The starting design was an antibody Fv modelled against an anaerobic benzoate catabolism transcriptional regulator from Actinomycetota, possibly just one domain of that protein. It straddled a helix and the turn that follows, with VL along the helix and VH around its end.

Target: MSGNADREYVIRGPQSFGMALREFRLRRGLTQAELAKTSGLHRSYLSELERGSTTDAVRYLVLACRALDLEIVLRPREGARKNGA

Starting design: VH: DVQLQESGPSLVKPSQTLSLTCSVTGDSITRYAWSWIRKFPGNRLEYMGYVRYDGSAAYNPSLKSRISITRDTSKNQYYLDLNSVTTEDTATYYCANKIGDYWGQGTLVTVSA VL: DIVLTQSPATLSVTPGNSVSLSCRASQSVDNVLHWYQQKSHESPRLLIKFADTLESGIPSRFSGSGSGTDFTLSINSVETEDFGMYFCQQLETALITFGGGTKLEIK

Structure prediction before any mutation:
Amino acid sequence: MSGNADREYVIRGPQSFGMALREFRLRRGLTQAELAKTSGLHRSYLSELERGSTTDAVRYLVLACRALDLEIVLRPREGARKNGA
Amino acid sequence: DVQLQESGPSLVKPSQTLSLTCSVTGDSITRYAWSWIRKFPGNRLEYMGYVRYDGSAAYNPSLKSRISITRDTSKNQYYLDLNSVTTEDTATYYCANKIGDYWGQGTLVTVSA
Amino acid sequence: DIVLTQSPATLSVTPGNSVSLSCRASQSVDNVLHWYQQKSHESPRLLIKFADTLESGIPSRFSGSGSGTDFTLSINSVETEDFGMYFCQQLETALITFGGGTKLEIK
């Protein structure tokens, strides 16, 4: 069984994408306002993204990927901290 | 599999500082938020605070003048310091990740003269 | 502070029957409400996250529903290992809070 670092979320549409964002944000200890500040997005837009209510773009990406036998996965970046620490 | 283990004294005198350690194995603490929670006699849970992925902390306002939560990423540990304890701080103390899917076993701390 | 009010405080049930436990929030917490079980001398165990999502390894007789201010944990056909304390927790705000708990006991 993997720990927090190995969590992967298969994105099936806007709602699964939004819930994955919400869970990763909470696991990092951030409010929506704090994430908005660092991402440069309005907090209200982040709220809509997390609820899966903003646009069909994620839905269309999933449909196109499935037609090509691909899946979209959201996971923490591995090695995001560069070597040389 | 992620495991958390609390360690520290089981008895602390009033007015002293309660210091606990949470040792985390099976995952790095640097990507996530980590919490301290306590359970009072009578089954009331109180969320004390957490350290965020970047090392900054958030605290329950009722404790803010007395509490410090810090971490040491090289030891994969995070810590609770609670100053100026009274007998009302007697509780079982838990470490947990913030989302709540991993918990330590808990440690009973008694504050008594 | 968001106050979570759990009711009833104690619920007596015969194994095999179904129950529902209530958690009401003093203001909206969206869906950011978790349910925990805690048996005597054990740590809390996450059952349901985000109001309705069953945690891996939790039996399917547990389910959750609600959003905003009114939330329900349902246990279909209670088993003897289900007796203990149940807590709700909200994580929507920076100050995280727990409900006062419901004790589920054998009738």
């Amino acid at each position: 069984m993997s720990g927090n670092a190995d969590r992967e979320y298969v994105i099936r549409g806007p709602q699964s994408f939004g819930m994955a964002l919400r869970e990763f944000r909470l696991r990092r200890g951030l409010t929506q306002a704090e994430l908005a500040k660092t991402s440069g997005l309005h907090r209200s837009y982040l709220s809509e993204l997390e609820r899966g209510s903003t646009t069909d773009a994620v839905r269309y990406l999933v449909l196109a990927c499935r037609a090509l036998d691909l899946e979209i996965v959201l996971r923490p970046r591995e090695g995001a901290r560069k070597n040389g620490a | 599999d992620v495991q958390l283990q609390e360690s520290g004294p089981s008895l602390v005198k009033p007015s002293q500082t309660l210091s606990l350690t949470c040792s985390v194995t099976g995952d790095s603490i640097t990507r996530y938020a980590w919490s301290w929670i306590r359970k009072f006699p009578g089954n009331r849970l109180e969320y004390m605070g957490y350290v965020r992925y970047d090392g900054s902390a958030a605290y329950n306002p009722s404790l803010k003048s007395r509490i410090s939560i810090t971490r040491d990423t090289s030891k994969n540990q995070y810590y609770l310091d609670l100053n100026s304890v009274t007998t009302e701080d007697t509780a079982t103390y838990y470490c947990a990740n913030k989302i709540g899917d991993y918990w330590g076993q808990g440690t009973l701390v008694t504050v008594s003269a | 502070d968001i106050v979570l009010t759990q009711s009833p405080a104690t619920l007596s049930v015969t194994p095999g029957n179904s129950v529902s436990l209530s958690c009401r929030a003093s203001q909206s917490v969206d869906n950011v409400l978790h349910w925990y079980q805690q048996k005597s001398h054990e740590s809390p165990r996450l059952l349901i996250k985000f109001a309705d999502t069953l945690e891996s390894g939790i039996p399917s007789r547990f389910s959750g529903s609600g959003s905003g201010t009114d939330f329900t944990l349902s246990i279909n056909s209670v088993e003897t290992e289900d007796f203990g304390m149940y807590f709700c927790q909200q994580l929507e705000t920076a100050l995280i809070t727990f409900g006062g708990g419901t004790k589920l006991e054998i009738k």

Numbering is sequential along each chain; binder residues are marked VH or VL, and unmarked residues are the target's. All structures and binding effects here were computed, and would need confirming at the bench.

VH Ala33 and VH Tyr53 made main-chain hydrogen bonds with Arg27 and Arg28, while VH Arg52 bonded to the Gly29 backbone and paired with Glu34. VH Asp101 formed salt bridges with Arg7 and Arg27. VL CDR-L1 gathered around Arg22, and VL Phe50 lay across the helix.

The first variant, VL N31Y, was predicted to bind far worse than the starting design. VL Asn31, in CDR-L1, had hydrogen-bonded to Arg22; with tyrosine, the complex could not be modelled reliably. The ring may have been too large for a spot suited to a short polar group.

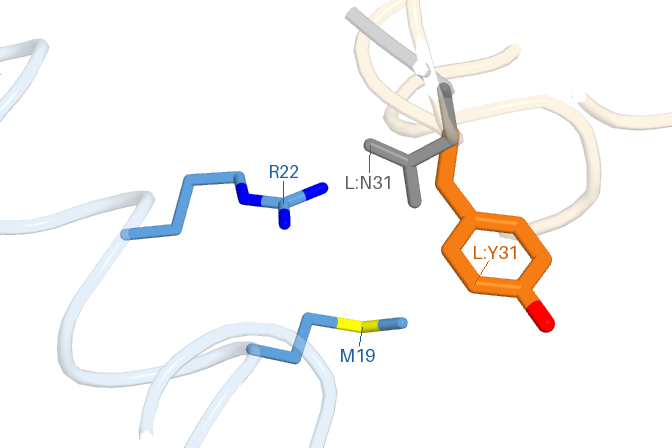
VL N31Y near target Met19 and Arg22, with the old side chain gray, the new one orange and target residues blue. Throughout, dashed lines are the polar contacts of just the one model drawn; the text follows the consensus of the predictions, so the two can differ.

The variant combining VH A58V, VH D101E and VL I96V was expected to bind about as well as the start, which remained the incumbent. Neither VH 58 nor VL 96 made steady target contact before or after. In CDR-H3, the longer VH Glu101 kept the salt bridge to Arg27, but lost Arg7 and approached the like-charged Glu23, at no evident net cost.

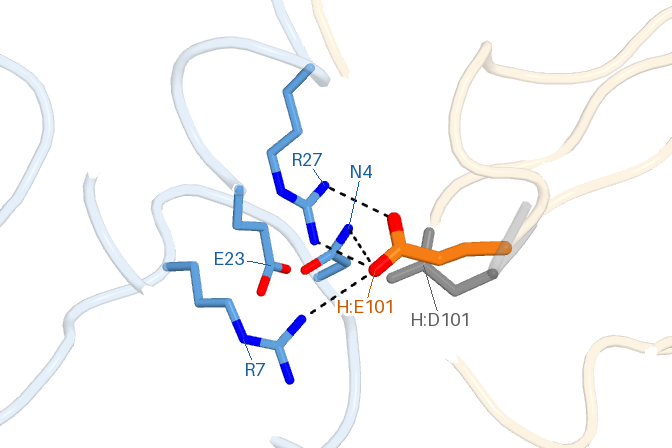
VH D101E with target Asn4, Arg7, Glu23 and Arg27.

Following VH I99E, predicted binding was sharply reduced. VH Ile99, in CDR-H3, had packed against Arg27, and the glutamate variant gave no dependable binding geometry. An acid beside an arginine looks attractive, but this position probably needed nonpolar packing, and Glu23 was nearby to repel it.

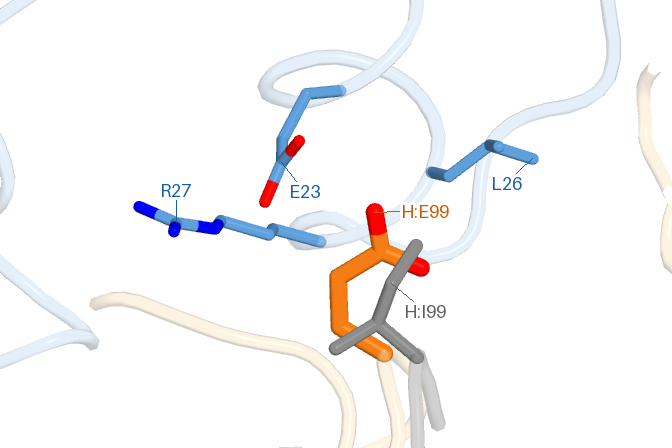
VH I99E beside target Glu23, Leu26 and Arg27.

As modelled, VH Y50F with VL K49I left the binder holding the target much less tightly. VH Tyr50, in CDR-H2, had rested on Gly29, while the framework residue VL Lys49 had paired with Glu23 despite the nearby positive charges of Arg7 and Arg27. No convincing complex emerged. Losing the salt bridge was a plausible cause, but the missing tyrosine hydroxyl could not be excluded.

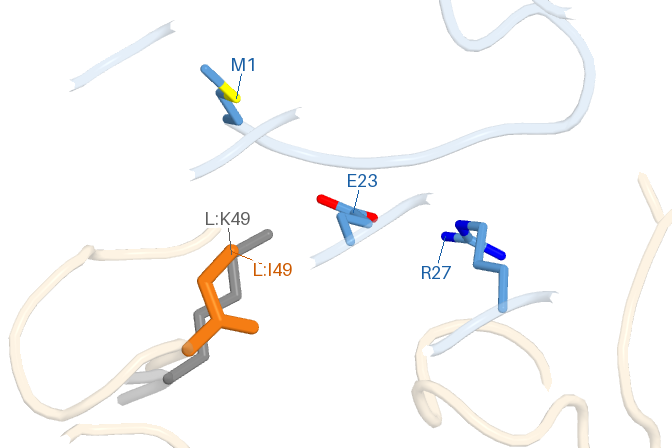
VL K49I with target Met1, Glu23 and Arg27.

Under VH R31S, VH Y32T and VL F50L, predicted affinity moved downward. In CDR-H1, VH Ser31 removed a like-charge encounter with Arg81 but only grazed the target. VH Thr32 gave up the tyrosine's contacts with Asn4 and Ala5 and bonded to the Arg27 backbone. In CDR-L2, VL Phe50 had covered Met19, Arg22, Glu23 and Leu26, whereas leucine reached only Arg22. VH Tyr53 also lost its bond to Arg28 and its packing on Leu30. New contacts with Leu26 from VH Lys98 and VL Val32 apparently did not compensate.

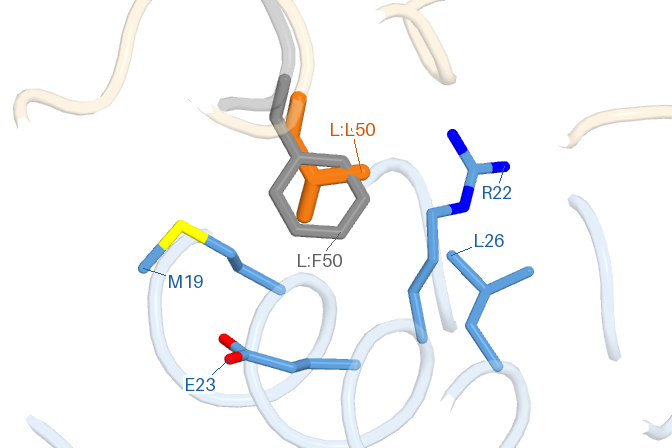
VL F50L against target Met19, Arg22, Glu23 and Leu26.

The variant with VH R31V, VH Y32R and VH Y50G was predicted to bind worse than the incumbent. VH Val31 packed on Arg81, where arginine had brought like charges together. VH Arg32 bonded to the Ala5 backbone and paired with Asp6, but put positive charge beside Arg27. VH Gly50 no longer touched Gly29. Either the new repulsion or the missing ring could have outweighed the gains.

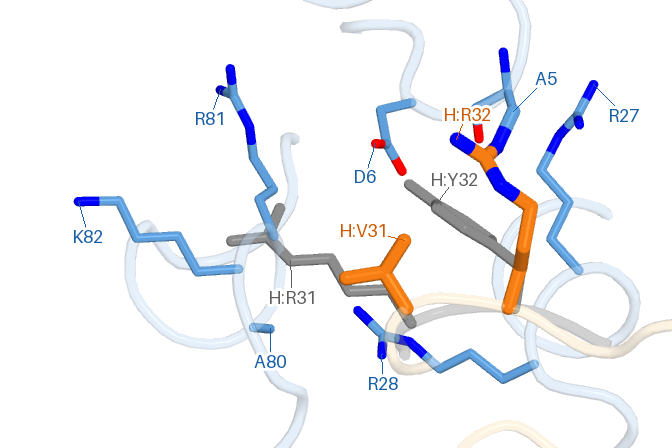
VH R31V and VH Y32R among target Ala5, Asp6, Arg27, Arg28 and Arg81.

The variant carrying VH K98S and VL D30Y was expected to bind worse. In CDR-H3, VH Ser98 replaced the lysine's packing on Gly29 with hydrogen bonds to the Leu26 and Arg27 backbone. VL Asp30 had formed salt bridges with Arg22 and Arg51, whereas tyrosine merely brushed Arg51. VH Arg52 and VL Phe50 also lost some packing. Removing an acid from between arginines seemed the likeliest cost, though it was not tested alone.

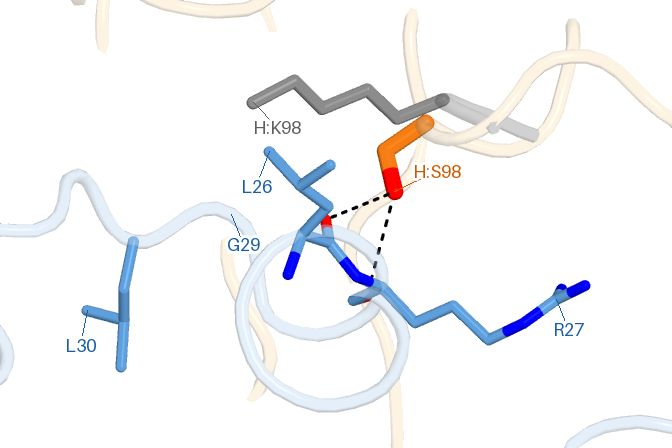
VH K98S with target Leu26, Arg27, Gly29 and Leu30.

Following VL V32T, predicted binding was essentially unaltered, and the incumbent stayed. VL Val32 had packed on Arg22; the similarly shaped but more polar threonine touched Arg22 and Leu26 only lightly. That packing seemed to contribute little.

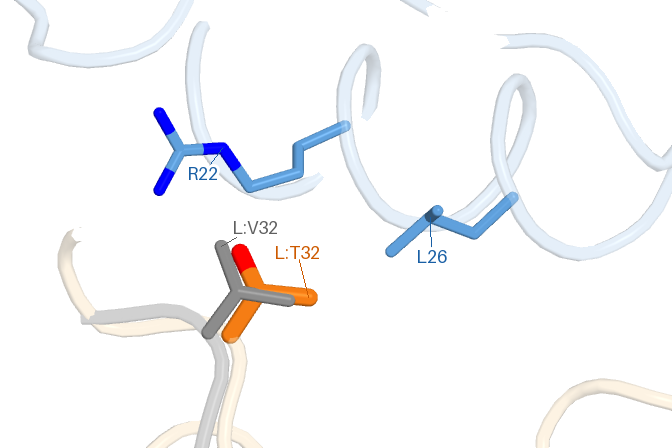
VL V32T near target Arg22 and Leu26.

As modelled, VH Y53F left the binder holding the target about as tightly, and was not retained. Phenylalanine preserved this CDR-H2 residue's main-chain bond with Arg28 and its packing on Arg28 and Leu30, suggesting that the hydroxyl was dispensable.

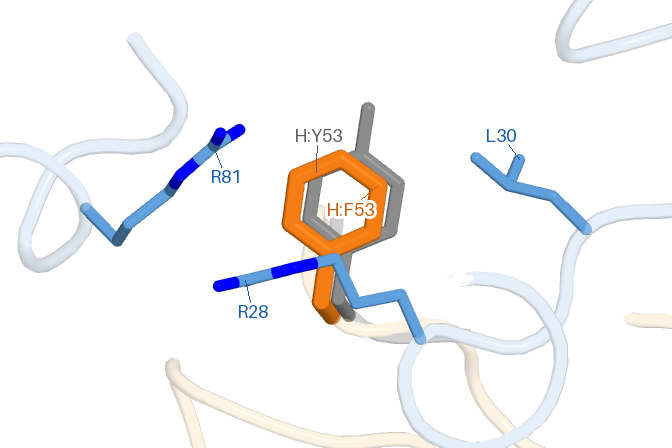
VH Y53F with target Arg28, Leu30 and Arg81.

Under VH S28T, VH Y102N and VL T53Q, predicted affinity moved upward, and this variant became the incumbent. VH 28, in CDR-H1, made no steady contact as either residue. VH Tyr102, in CDR-H3, had skimmed Ser2, Gly3 and Asn4, and asparagine withdrew from them. VL Gln53, in CDR-L2, just reached Met19. Elsewhere, VH Lys98 gained a hydrogen bond to the Leu26 backbone. The benefit may have been indirect, and no single mutation could be credited.

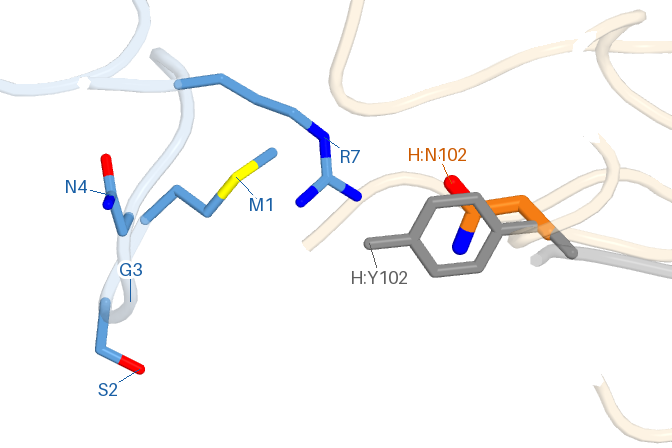
VH Y102N beside target residues Met1 to Asn4 and Arg7.

Adding VL V32I and VL K49Q gave a variant predicted to bind far worse than the new incumbent. The packing of VL Val32 on Arg22 and the salt bridge from VL Lys49 to Glu23 gave way to a complex too uncertain to interpret. This second heavy loss without the lysine pointed toward its charge, although isoleucine might also have crowded the helix.

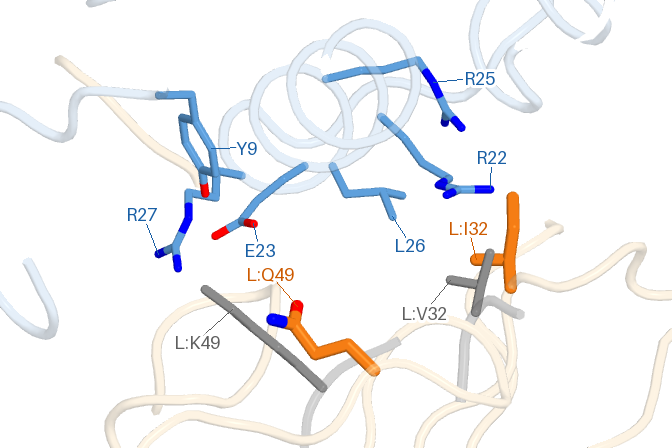
VL K49Q and VL V32I along target Arg22, Glu23, Leu26 and Arg27.

The variant with VH N97D and VL I96V was expected to bind better, and both mutations were carried forward. In CDR-H3, VH Asn97 had lightly touched Arg27, and aspartate lay at the fringe of both Arg7 and Arg27. VL 96, in CDR-L3, still made no steady contact, and VH Lys98 lost its packing on Gly29. The contacts explained little, although negative charge near these arginines plausibly helped. VL I96V had also appeared in an earlier neutral combination, which hinted at the aspartate without proving its role.

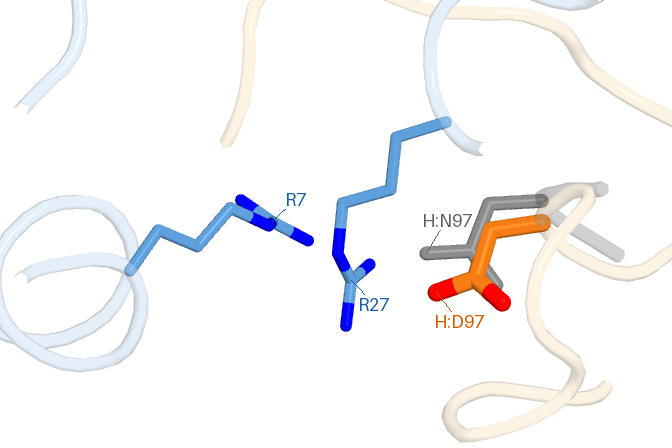
VH N97D near target Arg7 and Arg27.

Following VH D27N, VL D30F and VL L91V, predicted binding was greatly reduced. In the incumbent, VH Asp27 in CDR-H1 paired with Arg7 and VL Asp30 with Arg22. Both salt bridges vanished: the asparagine only grazed Asn4 and Asp6, and the phenylalanine found no steady partner. VH Tyr32 also lost its packing on Arg7. VL Val91, in CDR-L3, packed more closely on Leu26, and VH Tyr50 gained a bond to the Gly29 backbone, but these apparently could not replace the acids.

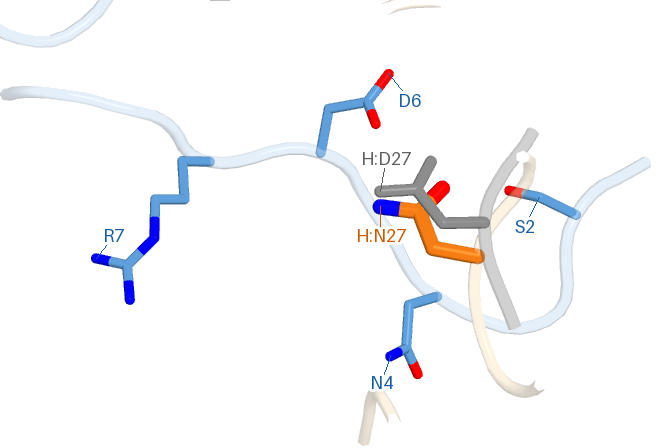
VH D27N with target Ser2, Asn4, Asp6 and Arg7.

VH I99V with VL Q53N left computed binding about as tight, so the incumbent was kept. VH Ile99 had packed on Glu23 and Arg27, and valine packed on Leu26 and Arg27. VL Asn53 brushed Met19 as glutamine had. Glu23 gained packing from VL Lys49 but also came close to the like-charged VH Asp101. Unlike glutamate, a smaller hydrophobe seemed acceptable at VH 99.

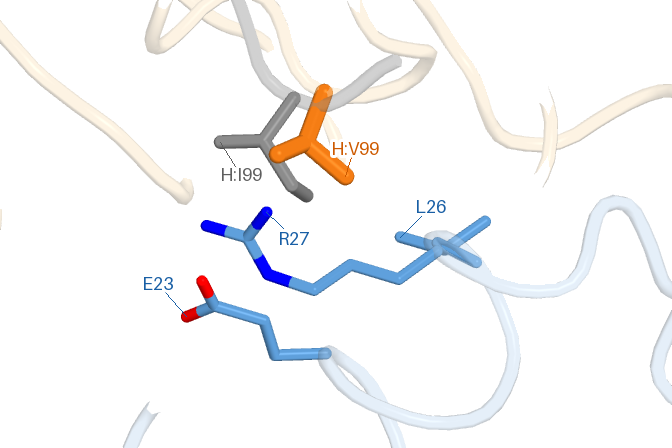
VH I99V against target Glu23, Leu26 and Arg27.

Under VH R31F, predicted affinity moved upward, and the mutation was kept. In the incumbent, VH Arg31 had packed on Pro76 and bonded to the Arg77 backbone. Phenylalanine settled among Phe24, Arg28, Pro76, Ala80 and Arg81, with its main chain bonded to Arg28, and VH Asp27 gained a salt bridge to Arg81. The ring presumably filled a patch of nonpolar groups and arginine stems while removing positive charge from a basic neighbourhood. Serine and valine, tried only in combinations, had made no such broad contact.

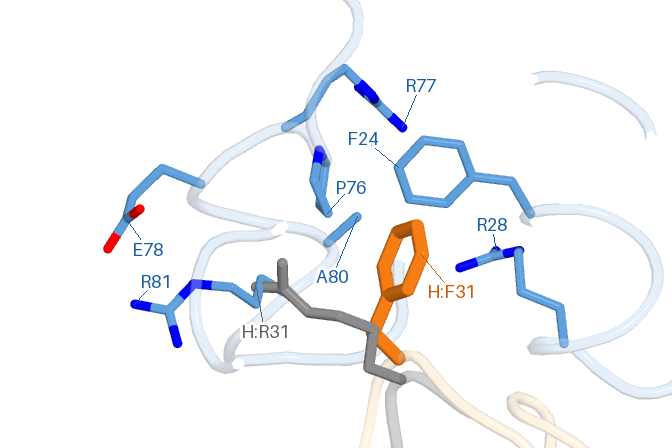
VH R31F among target Phe24, Arg28, Pro76, Ala80 and Arg81.

That variant was the best overall, carrying VH S28T, R31F, N97D and Y102N, with VL T53Q and I96V. It was predicted to bind far better than the start, through a confidently modelled interface in which VH Thr28 also bonded to the Arg81 backbone.

Final design: VH: DVQLQESGPSLVKPSQTLSLTCSVTGDTITFYAWSWIRKFPGNRLEYMGYVRYDGSAAYNPSLKSRISITRDTSKNQYYLDLNSVTTEDTATYYCADKIGDNWGQGTLVTVSA VL: DIVLTQSPATLSVTPGNSVSLSCRASQSVDNVLHWYQQKSHESPRLLIKFADQLESGIPSRFSGSGSGTDFTLSINSVETEDFGMYFCQQLETALVTFGGGTKLEIK

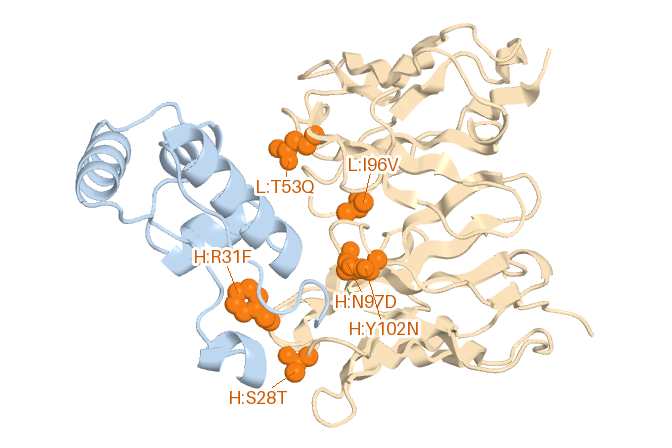
The final complex, with the target pale blue, the binder pale orange and side chains that differ from the start as orange spheres.

The predictions favored a binder that met the backbone from Leu26 to Gly29 with hydrogen bonds, through VH Ala33, Arg52, Tyr53 and Lys98, and offered acids to the surrounding arginines at VH 27, VH 101, VL 30 and perhaps VH 97. They favored an aromatic ring at VH 31, a branched hydrophobe at VH 99 and the small polar asparagine at VL 31, the positions with the most direct evidence. Combined mutations also argued for keeping VL Lys49 opposite Glu23 and the rings at VL 50, VH 32 and VH 50. VH 53 tolerated phenylalanine, and VL 32 threonine. The changes to avoid were a bulky ring at VL 31, an acid at VH 99 and, less certainly, extra positive charge beside Arg27 or the loss of the charged partners of Arg22 and Glu23.